# Side-chain recognition between a minibinder and a TetR family regulator

The binder covered a largely helical surface of its target, a TetR family transcriptional regulator, where alanine, leucine and methionine side chains lay among charged groups, bordered by proline-containing loops.

Target: MIRVPAKSKQPLRRAKERAVRYGKEHKQATRQRIIEAAGRRFKRDGIDGSGISTLMTDAGLTNGAFYTHFTSKDDLVATAVSDQLQAQNARIVAQAAPGRAGLEQIVRRYLSAQHRDSSDDGCPSAALLDEIRRCTDPTKQAYTDGVLMVIDGIAARLAPDDPLSARTKALGAYAMMAGTLQLSRALTDRQLADELLEQGIHNALALLGVEHGHSSPGM

Starting binder: MNNYEVFYEMAKAFLDHLKDDAEELKQWIKLYKTLRDYYPPDSRLRLKYSVAYDLAKELLKKLQ

Folding the sequences together gives this model.
């Protein structure tokens, strides 16, 4: 009597498991291409000005591929907002030093001429905030979730023993920085835009209590 | 993607920068616990911070 060895079924199960993992990785990579292309296009042309066909062309894909990854344009918008805030948190907050030295790094990285001049690749708060307020509730939830990552990073450094108590101050500092960057991008006077960034750095650090001496926020 | 998957990806993207630093992970675990407990059960943000808390604890365990 010849039995089919259990090994003959185990190799098939492992091959199926490898194929499923490969397919998931490929689908995720394609999804990420769409998200990144959408993020750049939204910042350039606005959310309402960007149709699905244009977004898929930017990603190097056919329109049919869109519905494999997203249920709607609104789904893509929420996802792209979340992805952009995650990328900002990684660049500006996650790599900053712990403690008060990290607060200065966060502020100077956010209010840098490089960030001002990279509008396609910058913060959704400074680039899209007016449009986001008019979006669907899921998009506004994605924005809130992502902004809280930055706020928590600032709060953890400002009050490491009680970061919940520092959230409102962190939010206020972030709002000041986002508005400063947004305004600096709209100015045609380059020297004035540079002066605004430098003044914004001073103002945000004073609000967070990082300045030398006892500066009072007079602004 | 569902809320769990979104929050997992957010937490993973951030915590991967800290995964080799036990002292940073301990600080973030404390923060995530505090924020998780601040929000009502079944709330969206309770889930966000619960996912971040669980992942940070797993990363710390792997270091030890």
């Amino acid at each position: 009597m010849i039995r089919v060895p259990a090994k003959s079924k185990q190799p098939l199960r492992r091959a199926k498991e490898r194929a499923v993992r490969y397919g998931k990785e490929h689908k995720q990579a394609t999804r990420q291409r769409i998200i990144e292309a959408a993020g750049r296009r939204f910042k350039r042309d606005g959310i309402d000005g960007s149709g699905i066909s244009t977004l898929m062309t930017d990603a190097g894909l056919t329109n049919g591929a869109f519905y494999t990854h997203f249920t709607s344009k609104d789904d893509l918008v929420a996802t792209a907002v979340s992805d952009q805030l995650q990328a900002q948190n990684a660049r500006i907050v996650a790599q900053a030093a712990p403690g008060r030295a990290g607060l200065e790094q966060i502020v100077r990285r956010y209010l840098s001429a490089q960030h001002r001049d990279s509008s396609d690749d910058g913060c959704p708060s400074a680039a899209l905030l007016d449009e986001i307020r008019r979006c669907t509730d899921p998009t506004k939830q994605a924005y809130t979730d992502g902004v809280l990552m930055v706020i928590d990073g600032i709060a953890a450094r400002l009050a490491p023993d009680d970061p919940l108590s520092a959230r409102t101050k962190a939010l206020g500092a972030y709002a000041m920085m986002a508005g400063t960057l947004q305004l600096s991008r709209a100015l045609t006077d380059r020297q004035l835009a540079d002066e605004l960034l430098e003044q914004g750095i001073h103002n945000a650090l004073a609000l967070l209590g990082v300045e030398h001496g006892h500066s009072s926020p007079g602004m | 993607m569902n809320n769990y998957e979104v929050f997992y990806e957010m937490a993973k993207a951030f915590l991967d920068h800290l995964k080799d630093d036990a002292e940073e992970l301990k600080q973030w675990i404390k923060l995530y616990k505090t924020l998780r407990d601040y929000y009502p059960p079944d709330s969206r943000l309770r889930l966000k911070y619960s996912v971040a808390y669980d992942l940070a604890k797993e990363l710390l365990k792997k270091l030890q």

All structures and binding effects described here were computed, and would need testing by experiment.

The binder had 64 residues, so higher numbers always denote the target. Its first helix laid Met10, Phe14 and His17 along target Gln86 to Ala94. The second covered Asp152 to Arg167, and the third lay over Asp145, Leu148 and Asp152. Each variant was made from, and compared with, the best design so far, called the reference.

1. Carrying N3F+R44E, the binder was predicted to bind far worse than the starting reference. Asn3 had made no steady contact, whereas Arg44 had rested against Gln141 and formed a salt bridge with Asp145. The variant could not be placed reliably. Repulsion between Glu44 and Asp145 was a plausible cause, although neither edit was tested alone.

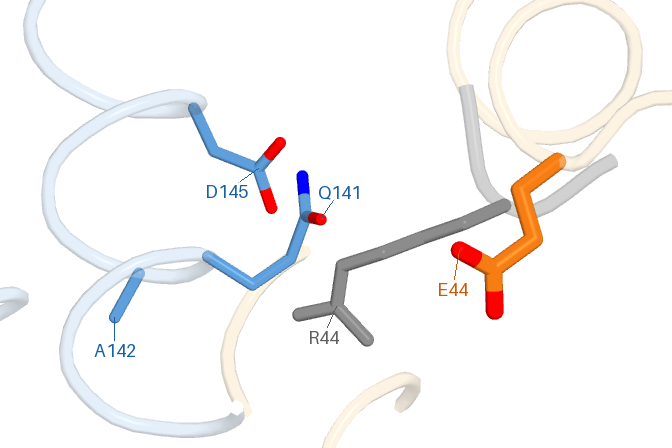
R44E beside target Gln141, Ala142 and Asp145, with the old side chain gray, the new one orange and target residues blue. Here and below, any dashes link polar atoms that lie close in one sampled model; the description keeps to bonds found in a majority of the models.

2. Once E9D+Y38E was introduced, the modelled interaction weakened. Position 9 still grazed Gln86, and position 38 still met Leu164. Leu35 gained contact with Leu164, while Leu31 lost Asp152. A charged glutamate was probably a poorer partner for the target's leucine than an aromatic ring.

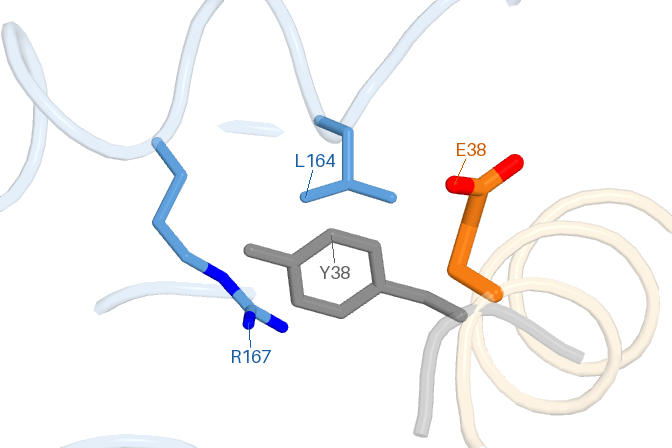
Y38E with target Leu164 and Arg167.

3. The L18I variant was predicted to engage the target about as strongly as the reference did. Leu18 had only brushed Ala94, and isoleucine made no steady contact. Phe14 also parted from Met149, at no evident cost. The edit was set aside.

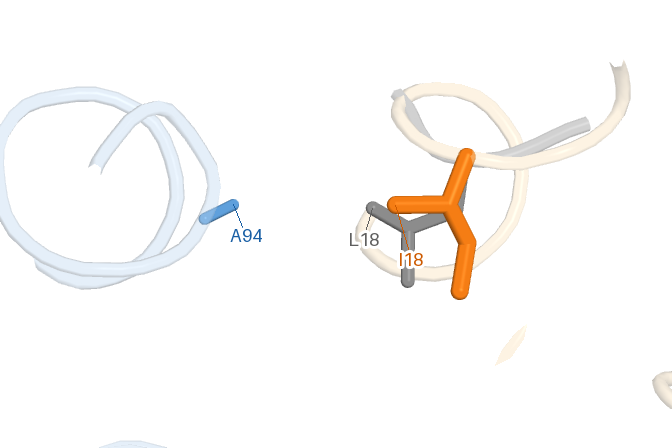
L18I near target Ala94.

4. With E24F+R44K, computed binding was far worse. Glu24 had lain at the fringe of Pro98, Arg44 had paired with Asp145, and no dependable arrangement emerged for their replacements. Lysine preserved the positive charge, so its different geometry or the bulky ring at position 24 could have been responsible.

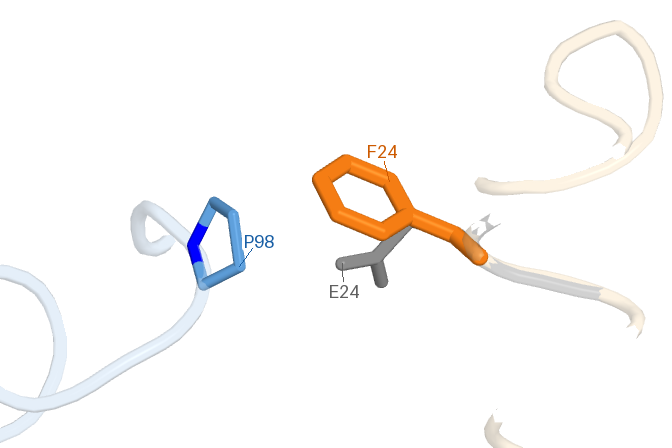
E24F near target Pro98, with the variant laid onto the earlier design's pose.

5. Once E24D+L31V was introduced, the predicted interaction strengthened, and this variant became the reference. Position 24 remained marginal to Pro98. Valine kept leucine's contacts with Ala156 and Pro163 but left Asp152. Gln27 gained a hydrogen bond to the Pro160 backbone and His17 reached Gln95, while Phe14 lost Met149 and Leu35 lost Arg167. The smaller valine may have let the second helix settle against the target loop, but the two edits were not separated.

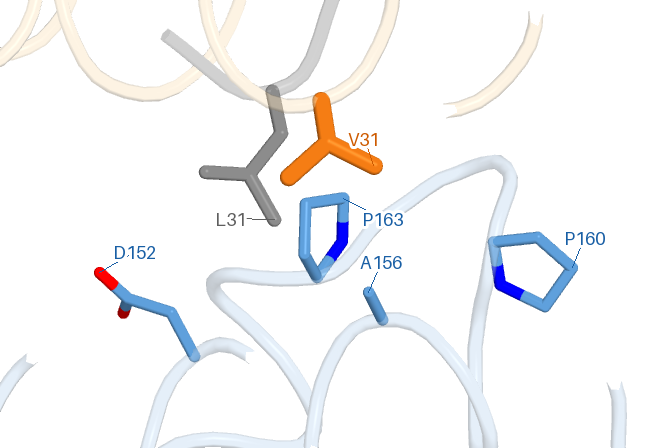
L31V among target Asp152, Ala156, Pro160 and Pro163.

6. The F7A+V31K variant was expected to engage the target about as strongly as the reference, and was not retained. Position 7 lost its contact with Asp145. Lys31 kept valine's neighbours, added Asp161 and hydrogen-bonded to the backbones of Ala156 and Ala159. The binder shifted, moving Met10 from Gln86, Asp145 and Met149 to Ala90 and Ala94. Gains and losses may have balanced.

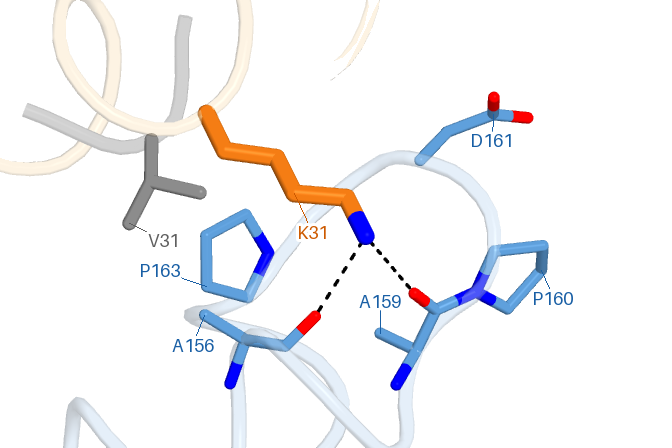
V31K with target Ala156, Ala159, Asp161 and Pro163.

7. Carrying H17D+Y39F, the binder was modelled to bind worse than the reference. Aspartate kept histidine's contacts with Ala94 and Gln95 but not Ala90. Phe39, lacking the tyrosine hydroxyl, lost the hydrogen bond to Arg167 and scarcely reached that residue. Either loss could have contributed.

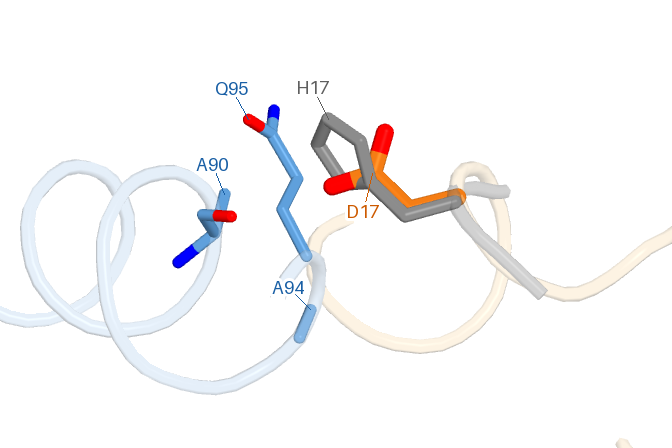
H17D beside target Ala90, Ala94 and Gln95.

8. With E9G+Y39E introduced, the computed interaction persisted at about the same strength, and the reference stood. Position 9 stayed peripheral to Gln86. Glu39 replaced the hydrogen bond to Arg167 with a salt bridge, although Gln27 lost Pro160 and Trp28 lost Asp152. The target's arginine thus appeared to accept either oxygen-bearing partner.

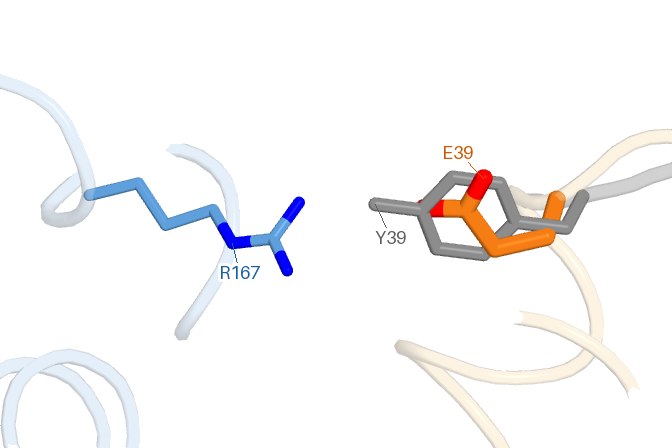
Y39E with target Arg167.

9. The Y38W variant was predicted to engage the target more strongly, and became the reference. Like tyrosine, tryptophan lay against Leu164, where its larger ring probably offered more nonpolar surface. The whole binder also shifted: Phe7 moved from Asp145 to Met149, and Met10 from Asp145 and Met149 to Asn89 and Ala90. The gain belonged to this single edit, though it may have arisen partly through that repositioning.

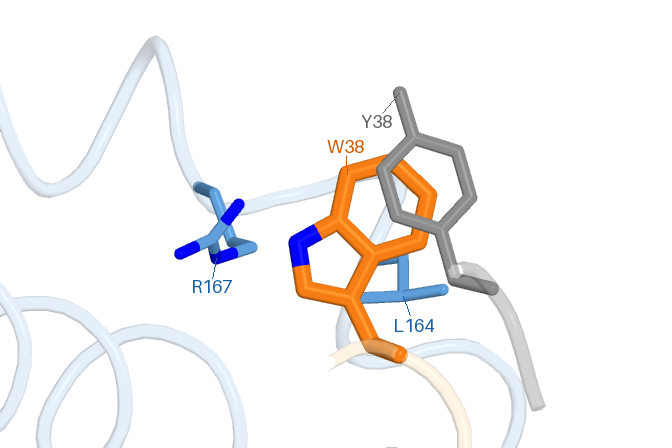
Y38W beside target Leu164 and Arg167.

10. Carrying F14A+Y49F, the binder was expected to bind far worse, and its position became uncertain. Phe14 had pressed against Pro98 and Arg157, with a backbone hydrogen bond to Ala94, while Tyr49 had hydrogen-bonded to Asp152. The edits removed a ring from one patch and a hydroxyl from another, leaving their separate costs unknown.

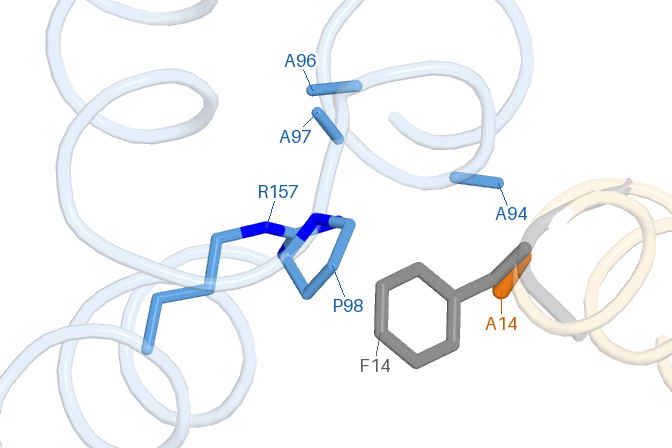
F14A near target Ala94, Pro98 and Arg157, with the variant laid onto the earlier design's pose.

11. Once L18I+R44L was introduced, the modelled interaction strengthened, and both edits were carried forward. Position 18 loosened its contact with Pro98. Arg44 had hydrogen-bonded to Ser82 and Gln86 and paired with Asp145; leucine instead nestled against Asp145 and Met149, and Phe7 reached Gln86. Because L18I had been neutral in an earlier background, R44L was the likelier source of the gain. Nonpolar packing may have outweighed polar bonds that must compete with water.

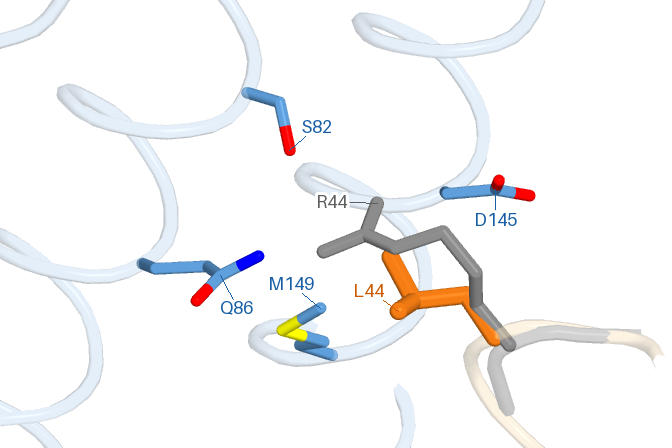
R44L among target Ser82, Gln86, Asp145 and Met149.

12. The Q27N+T34F variant was computed to engage the target far less strongly than the reference did. Gln27 had touched Pro160 and hydrogen-bonded to Asp161, and Thr34 had fitted against Pro163 and Leu164. Neither replacement held a steady contact, and Leu44 lost Asp145. Asparagine may have been too short, or phenylalanine too large, for this edge of the site.

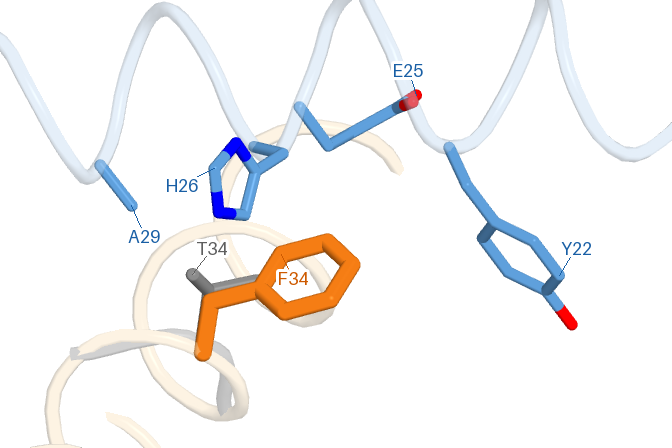
T34F with target Tyr22, Glu25, His26 and Ala29, the old binder being laid onto the new pose.

13. With W28D+L35R, predicted binding was far worse, and no well-defined complex resulted. Trp28 had covered Ala156 and Arg157, and Leu35 had rested on Asp152. Although the new charges were opposite to those of nearby target residues, they probably could not make up for the lost nonpolar packing.

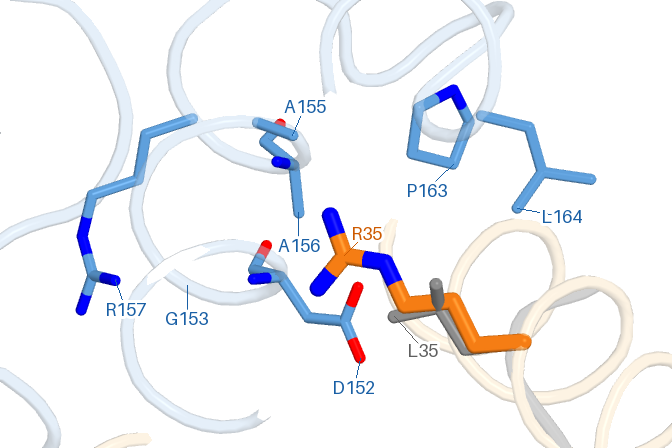
L35R near target Asp152, Ala156 and Leu164, with the variant laid onto the earlier design's pose.

14. Once M10H+K48M was introduced, the computed interaction weakened. His10 retained methionine's contacts with Gln86 and Ala90 but lost Asn89 and Ala94, while position 48 stayed on Met149. Elsewhere, Trp28 gained Pro98, Val6 left Gln86 and Tyr39 lost its packing against Asp152. A rigid, polar ring may have followed the target helix less well than methionine, though K48M could also have contributed.

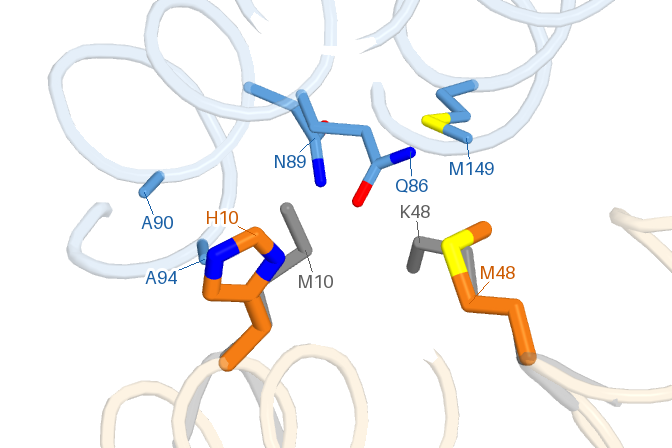
M10H+K48M with target Gln86, Asn89, Ala90, Ala94 and Met149.

15. The Y39F variant was predicted to engage the target far less strongly, and could not be positioned with confidence. In this reference, Tyr39 lay against Leu148 and Asp152 and hydrogen-bonded to both Asp152 and Arg167. Only its hydroxyl was removed, which strongly implicated those bonds. This agreed with variants 7 and 8, in which a polar partner for Arg167 was respectively lost and preserved.

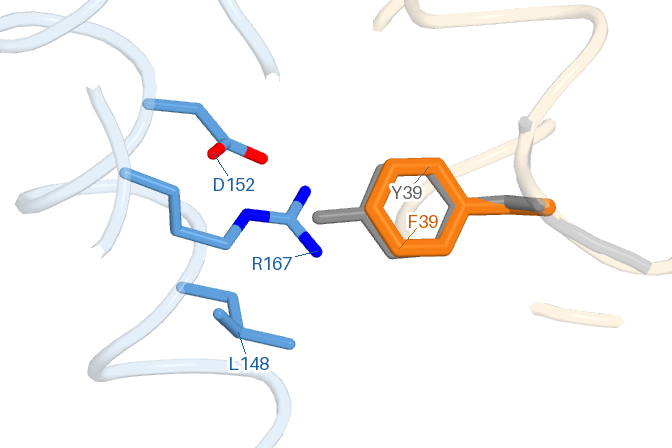
Y39F beside target Leu148, Asp152 and Arg167.

16. Carrying H17Y+Y49R, the binder was modelled to bind far worse, with no reliable placement. His17 had hydrogen-bonded to the Gln95 backbone and lined Ala96, Ala97 and Pro98, while Tyr49 had both touched and hydrogen-bonded to Asp152. Tyrosine may have crowded the loop, or arginine may have failed to reproduce the fit of the ring at Asp152.

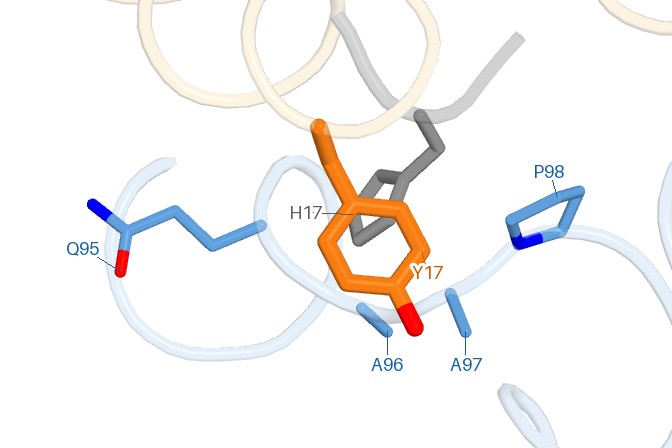
H17Y along target Gln95, Ala96, Ala97 and Pro98.

The best design was variant 11, which carried L18I+E24D+L31V+Y38W+R44L relative to the start. It was predicted to bind far better than the starting binder, with a confidently modelled interface.

Final binder: MNNYEVFYEMAKAFLDHIKDDAEDLKQWIKVYKTLRDWYPPDSLLRLKYSVAYDLAKELLKKLQ

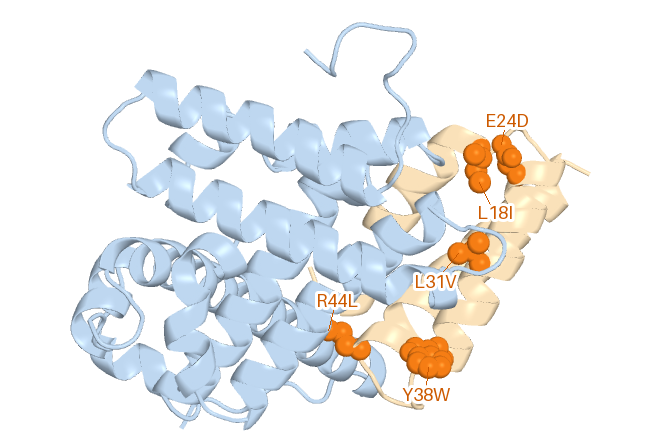
The final complex, with the target pale blue, the binder pale orange and side chains that differ from the start as orange spheres.

The predictions favored nonpolar packing around a polar centre at target Asp152 and Arg167. Single edits gave the clearest evidence, supporting a large aromatic ring at binder position 38, against Leu164, and a hydrogen-bonding tyrosine at 39. Paired edits suggested leucine at 44 beside Met149, flexible Met10 along the helix bearing Ala90, and Phe14 and His17 at the Gln95 to Pro98 loop. They also supported nonpolar Trp28 and Leu35, Tyr49 at Asp152, and the polar reach of Gln27 with compact Val31 and Thr34 along Pro160 to Leu164, although lysine was tolerated at 31. Above all, the predictions disfavored removing the Tyr39 hydroxyl. Less certainly, they argued against acids at 17, 38 or 44, charges at 28 or 35, bulk at 34 and loss of the ring at 14.